Designing a minibinder against a Robiginitalea STAS/SEC14 domain-containing protein

The surface this binder covers is a largely nonpolar helical face, dotted with acidic side chains and bordered by loops and a neighboring helix. It belongs to a STAS/SEC14 domain-containing protein from Robiginitalea, and the binder is a 65-residue helical miniprotein. All structures here are computed, and so are the effects on binding, which no experiment has tested.

Target sequence: MTGTELETTFITEYQLEIGTFRFYKNLVIGKVHEGQAISLDDVLPVIAIGIEFYNAQQPAVYLSDREFSYSLDPTLHLEAHKLFPFLLGYGAVVYNELNLRIARLEQRFLPCPSGIFTSMEEGLAWAQKLIEGHAHSRPHR

Starting binder: MTPQEKEDERIFYELVGERAAAARDYLNALETGDKKIIEEAKANFLRWMKIFGDHPDDVERRRAQ

At the outset, the binder's first helix runs from target P45 past A48, I51 and E52 to F86, while its second covers target D41, L44, L83 and P85. Each variant makes one or more swaps in the running best, initially the starting design, and is compared with it. Swaps always refer to binder residues.

1. Is I11->T + V16->Y + L46->K + G53->V tolerated without loss of affinity? Prediction: yes, and affinity even improves. On the second helix, K46 keeps the leucine's contact with target L44 and adds a salt bridge to D41. V53 rests against target K82 and L83, where glycine only grazed K82. On the first helix, T11 stays off the interface, and Y16 merely brushes target N55, whereas valine met both N55 and A56. The charge pair and added nonpolar contact plausibly help, but the pose shifts and no swap can be credited alone. This variant becomes the running best.

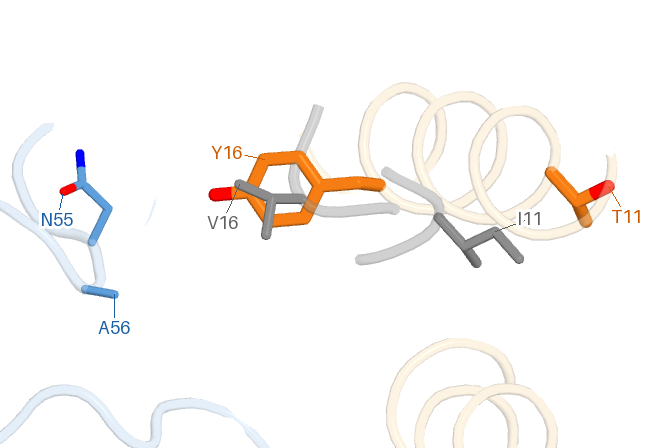
V16->Y and I11->T are shown with target N55 and A56, with old side chains in gray, new ones in orange and target residues in blue. Each close-up shows one of several predicted models, with close polar atoms joined by dashes; only those that persist from model to model count as bonds in the text.

2. Would R19->M leave the binder binding the target any differently from the running best? Prediction: yes, more strongly. This first-helix arginine lay against target I51 and hydrogen-bonded to the backbone of L83. Methionine gives up that bond but packs against both residues, and binder Y13, Y16 and F52 gain contacts too. A flexible, uncharged side chain probably suits these greasy neighbors better than a charged one. M19 is carried forward.

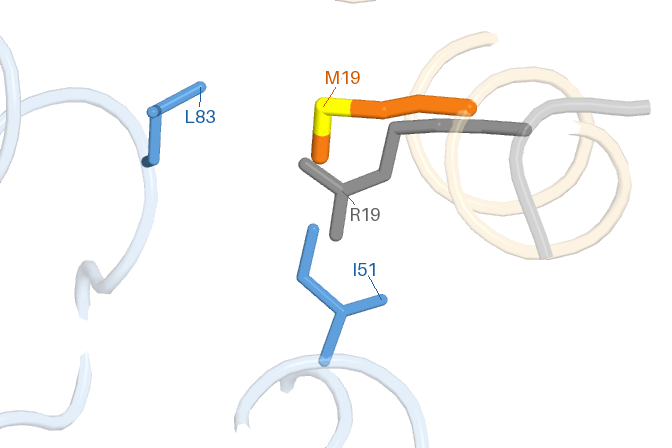
R19->M is shown with target I51 and L83.

3. How would Y13->F + A29->S change the binder's engagement with the target? Prediction: it leaves engagement about the same. Without its hydroxyl, the ring at 13 trades target A56 for Q57, in a loop at the edge of the site. Position 29, further along the first helix, has no lasting target contact either way. Neither swap is kept.

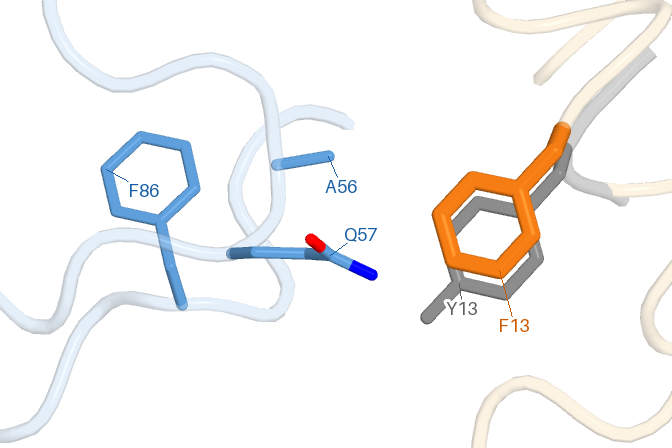
Y13->F is shown with target A56, Q57 and F86.

4. Does Y16->Q + Y26->V + L27->F + K46->F do anything to binding at all? Prediction: yes, it weakens it greatly. The model cannot place this variant reliably, so only the old contacts are known. Y16 had come to lie on target I51, N55 and A56, Y26 covered L44 and P45, L27 covered A48 and I49, and K46 paired with D41. Losing two rings and a salt bridge while enlarging position 27 offers several possible causes. The running best stands.

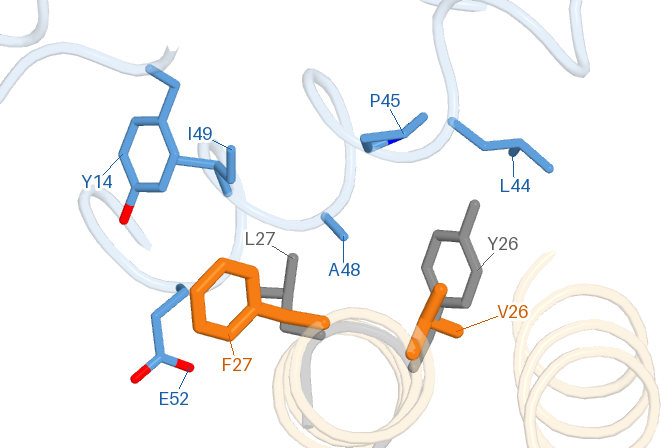
L27->F and Y26->V are laid onto the earlier design's pose, near target L44, P45, A48 and I49.

5. Is the A20->M + K42->L + F45->M + V53->I variant expected to keep, gain or lose binding? Prediction: it is likely to lose a great deal. M20 reaches target I51, which alanine hardly met, but M45 lets go of I51, lying instead on L44, P45 and A48. L42 loses the lysine's contact with target L44, and I53 exchanges K82 for E79. The pose shifts, and binder Y16 leaves target I51 and N55. Removing the central ring at 45 may contribute, though the effects cannot be separated. The variant is dropped.

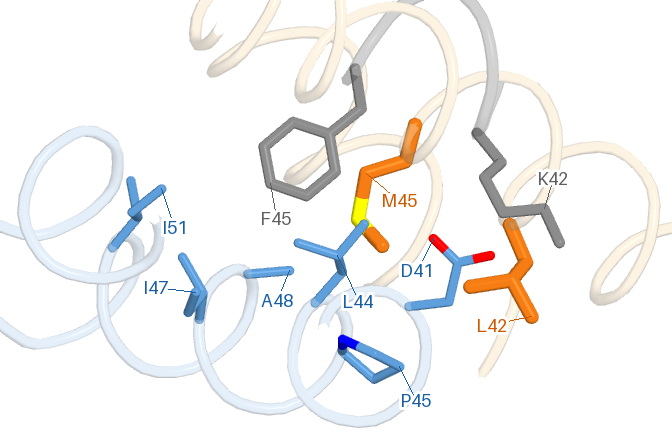
F45->M and K42->L are shown with target L44, P45, A48 and I51.

6. Is N28->D tolerated without loss of affinity? Prediction: yes, with affinity essentially unchanged. Neither side chain at this first-helix position steadily touches the target, which probably explains why the added negative charge matters little. Binder A23 loses its contact with target I51 at no evident cost. The running best keeps N28.

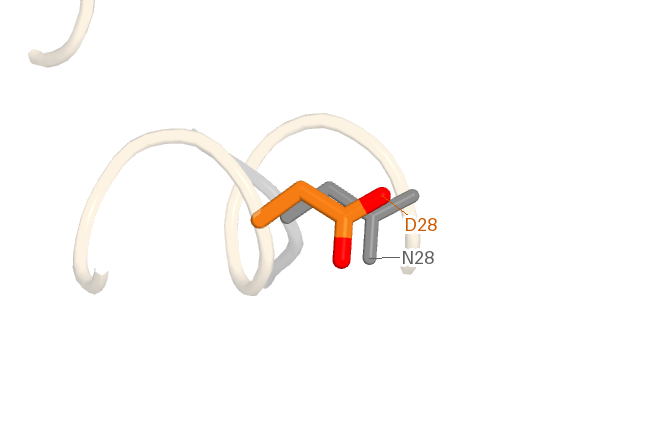
N28->D is shown with no target residue close enough to draw.

7. Would Y16->F + R24->H + L27->I + F52->P make the binder bind any differently? Prediction: yes, far more weakly. In a shifted pose, F16 moves from target I51, N55 and A56 to F86. H24 replaces the salt bridge to target E52 with a hydrogen bond, while I27 keeps A48 and I49 and adds E52. P52 loses the phenylalanine's hold on target L83, and since proline lacks a backbone NH, it may also disturb the second helix. None of these swaps is kept.

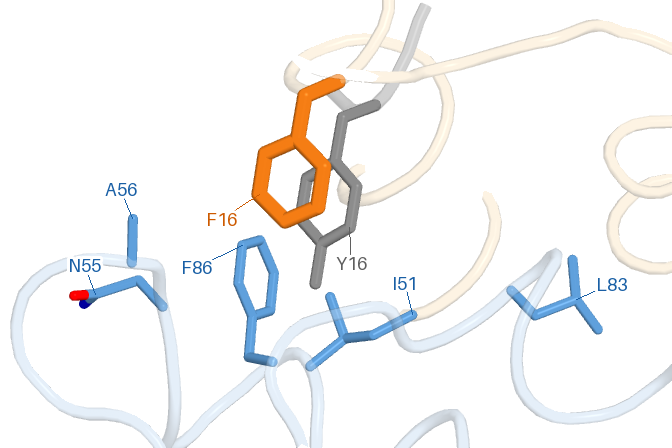
Y16->F is shown with target I51, N55, A56 and F86.

8. How would M19->D change engagement with the target? Prediction: it weakens engagement sharply. Methionine sat against target I51 and L83, and with aspartate no dependable pose emerges. A short, charged side chain would probably shed water here without finding a partner. Together with the earlier arginine result, this suggests that position 19 prefers nonpolar character to either charge. M19 stays.

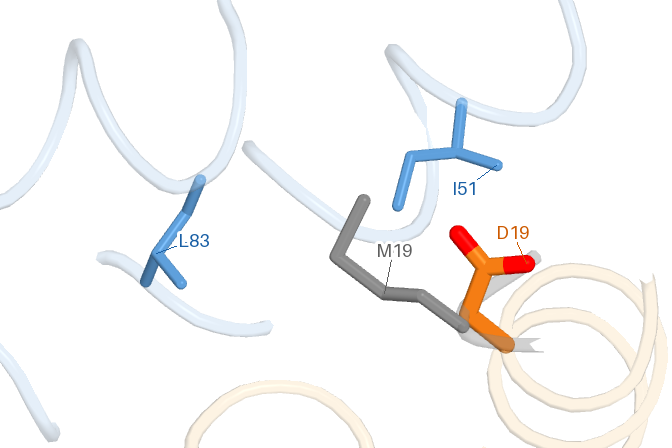
M19->D is shown with target I51 and L83.

9. Does W48->R + A64->R do anything to binding? Prediction: yes, it strengthens it. Neither position, both on the second helix, has a steady target contact before or after. Elsewhere, binder Y16 leaves target N55 and A56, meets P85, and hydrogen-bonds to the backbones of I51 and Y54. Added positive charge might suit the acidic target, but the contacts do not reveal how these swaps act or which matters. Both enter the running best.

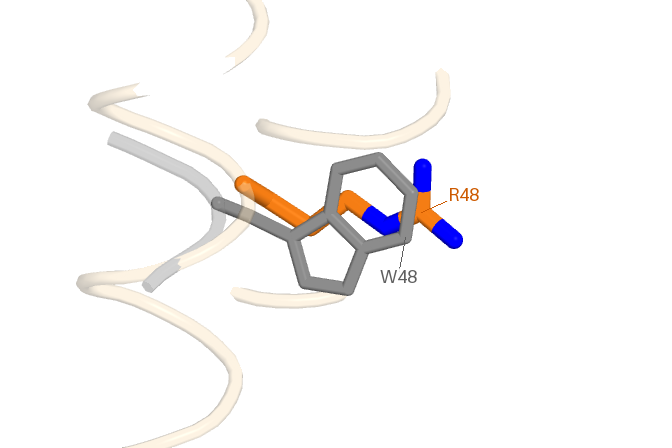
W48->R is shown with no target residue near enough to draw.

10. Should the L27->F variant keep, gain or lose binding? Prediction: it is likely to lose much of it. Leucine fits against A48 and I49 on the target helix. Phenylalanine retains I49 but leaves A48 and reaches Y14 on a target strand. The rigid ring appears to fit this spot poorly, and a new salt bridge from binder K42 to target D41 does not compensate. This swap may also have contributed to the loss in variant 4. L27 remains.

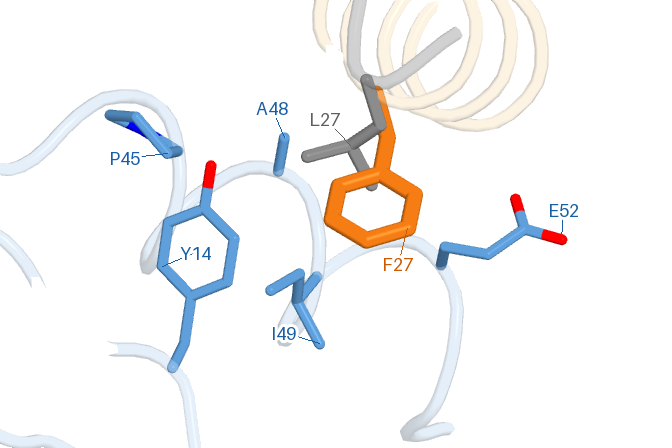
L27->F is shown with target Y14, A48 and I49.

11. Is Y26->A + F45->R tolerated without loss of affinity? Prediction: no, affinity falls steeply. No trustworthy pose is found. Y26 covered target L44 and P45 from the first helix, and F45 covered L44, A48 and I51 from the second. Removing one ring and replacing the other with a charge probably spoils the nonpolar center of the interface, though either swap could dominate. Both are discarded.

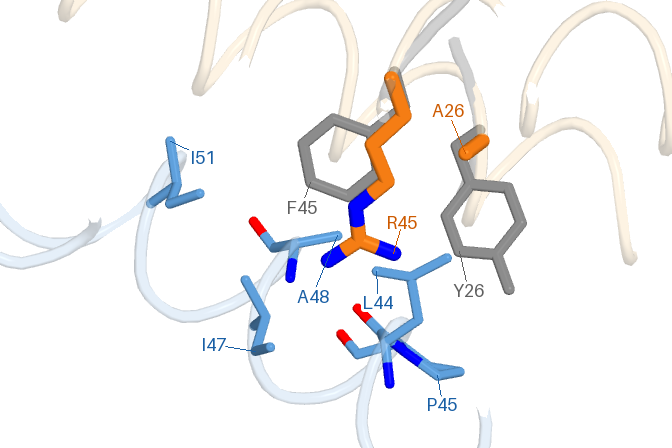
F45->R and Y26->A are laid onto the earlier design's pose, near target L44, P45, A48 and I51.

12. Would R24->E + V53->L leave binding any different? Prediction: yes, weaker. R24 formed a salt bridge with target E52, whereas glutamate puts a like charge beside it. L53 keeps the valine's contacts with target K82 and L83 and adds a backbone hydrogen bond to K82. Binder Y16 exchanges its hydrogen bonds to target I51 and Y54 for one to L83. Repulsion is a plausible cause, although this pair does not isolate it. The running best is unchanged.

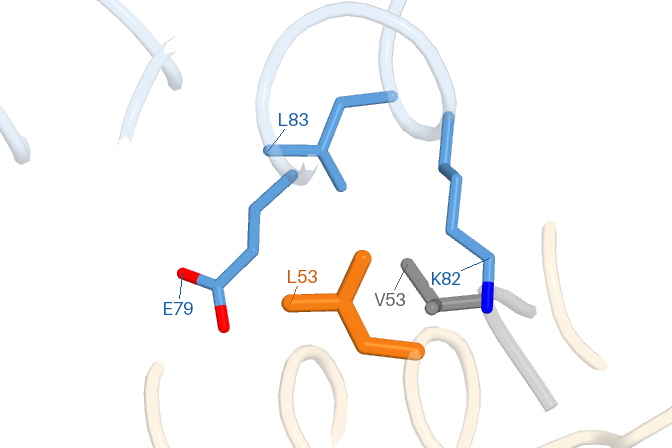
V53->L is shown with target E79, K82 and L83.

13. How would R24->Q change the binder's engagement? Prediction: it weakens engagement. Neutral glutamine scarcely reaches target E52, so the salt bridge and the arginine's packing are both lost. Binder Y16 again loses its hydrogen bonds to target I51 and Y54. Since binding is predicted to suffer even without repulsion, the charge pair itself seems valuable. R24 is retained.

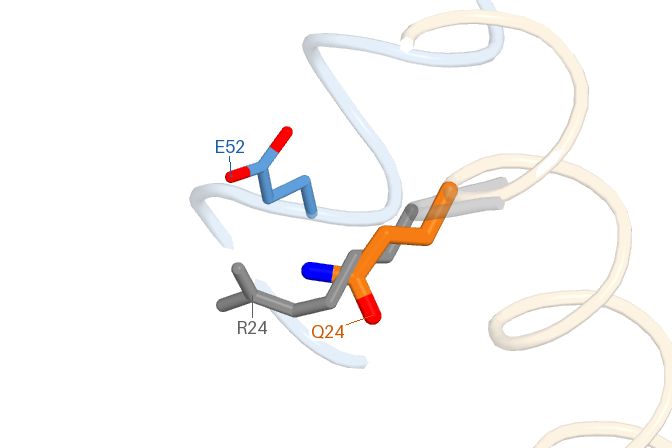
R24->Q is shown with target E52.

14. Does F45->W do anything to binding at all? Prediction: yes, it weakens it severely. Tryptophan still covers target L44 and A48, but touches I47 in place of I51. Binder Y16 also loses I51, and binder F12 loses target P85. The larger ring probably keeps the helices from settling as before, suggesting that shape matters here as well as nonpolar character. F45 stays.

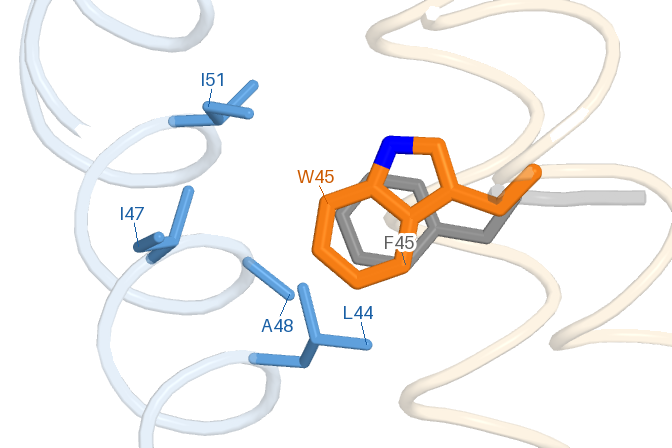
F45->W is shown with target L44, I47, A48 and I51.

15. Is Y16->E + R24->L + F45->E + F52->Y expected to keep, gain or lose binding? Prediction: it is likely to lose heavily. The variant has no convincing pose. Glutamates replace the rings that covered target I51, P85 and F86 (Y16) and L44, A48 and I51 (F45). Leucine cannot form the salt bridge to target E52, and position 52, previously against target P85, gains a hydroxyl. Charge on nonpolar surface is a likely problem among several. The variant is set aside.

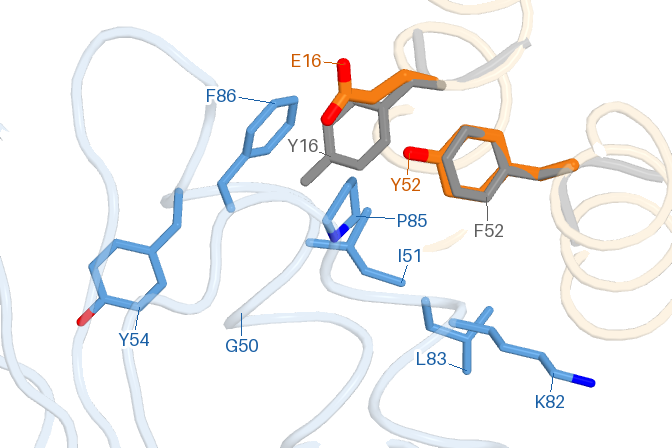
Y16->E and F52->Y are laid onto the earlier design's pose, near target I51, Y54, P85 and F86.

16. Is Y16->I + L27->K + F45->I + M49->I tolerated without loss of affinity? Prediction: no, much affinity is lost. The binder shifts, and I16 meets target A48 and I51 without the tyrosine's hydrogen bonds. K27 abandons target A48 and I49 for Y14, I45 only skims P45, and I49 moves from the methionine's L44 and L83 to D41 and P45. Isoleucines preserve greasiness but apparently cannot reproduce the original fit, at least alongside this lysine. Nothing is carried forward.

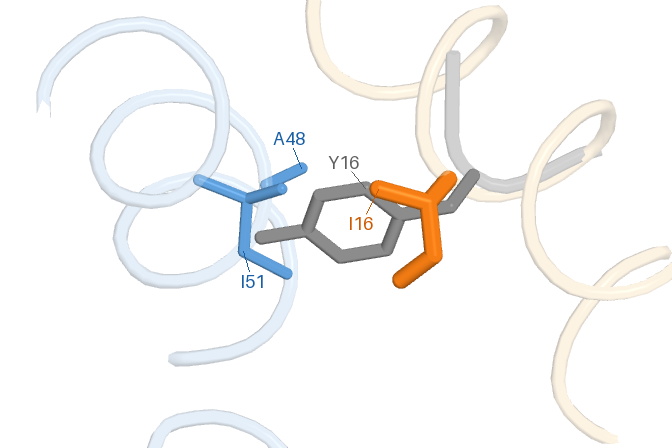
Y16->I is shown with target A48 and I51, with the old binder laid onto the new pose.

17. Would Y13->W + L30->M + F45->W + F52->A make the binder bind any differently? Prediction: yes, much more weakly. The model settles on no reliable arrangement. Previously, Y13 touched target F86, L30 touched P45, F45 covered the central helix and F52 touched P85. Tryptophan at 45 was already costly alone and may suffice to explain the result, so little can be learned about the other swaps. The running best holds.

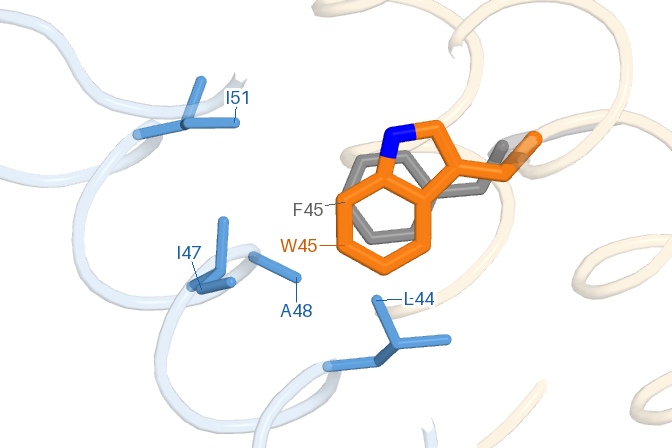
F45->W is shown with target L44, I47, A48 and I51.

The best design overall is variant 9, carrying I11->T + V16->Y + R19->M + L46->K + W48->R + G53->V + A64->R. Its interface is modeled with confidence, and it is predicted to bind far better than the starting design.

Final binder: MTPQEKEDERTFYELYGEMAAAARDYLNALETGDKKIIEEAKANFKRRMKIFVDHPDDVERRRRQ

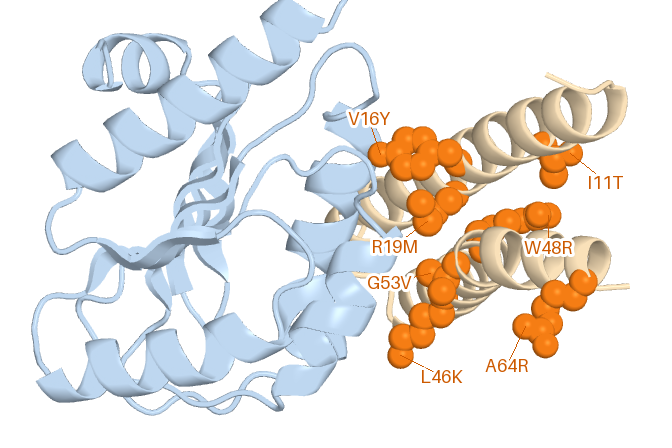
The final complex shows the target in pale blue, the binder in pale orange and the side chains that differ from the start as orange spheres.

For this target, the predictions favor well-fitted nonpolar side chains over the central helix, with complementary charges beside them. Single swaps give the clearest guidance: phenylalanine at binder 45 over target L44, A48 and I51, leucine at 27 over A48 and I49, methionine at 19 against I51, and arginine at 24 paired with E52.

Other preferences rest on combined swaps and are less certain. Binder Y16 supplies a ring against target I51, P85 and F86 and a hydroxyl for backbone hydrogen bonds. Binder K46 pairs with target D41, while binder Y26, L30, M49, F52 and V53 extend nonpolar cover across target L44, P45, K82, L83 and P85. The arginines at binder 48 and 64 are favored as a pair, for reasons that remain unclear.

The predictions argue against a bulkier ring at 45, phenylalanine at 27, charge at 19 and loss of the positive charge at 24. They leave more room at binder 13, 28 and 29, where the conservative swaps tried make little difference.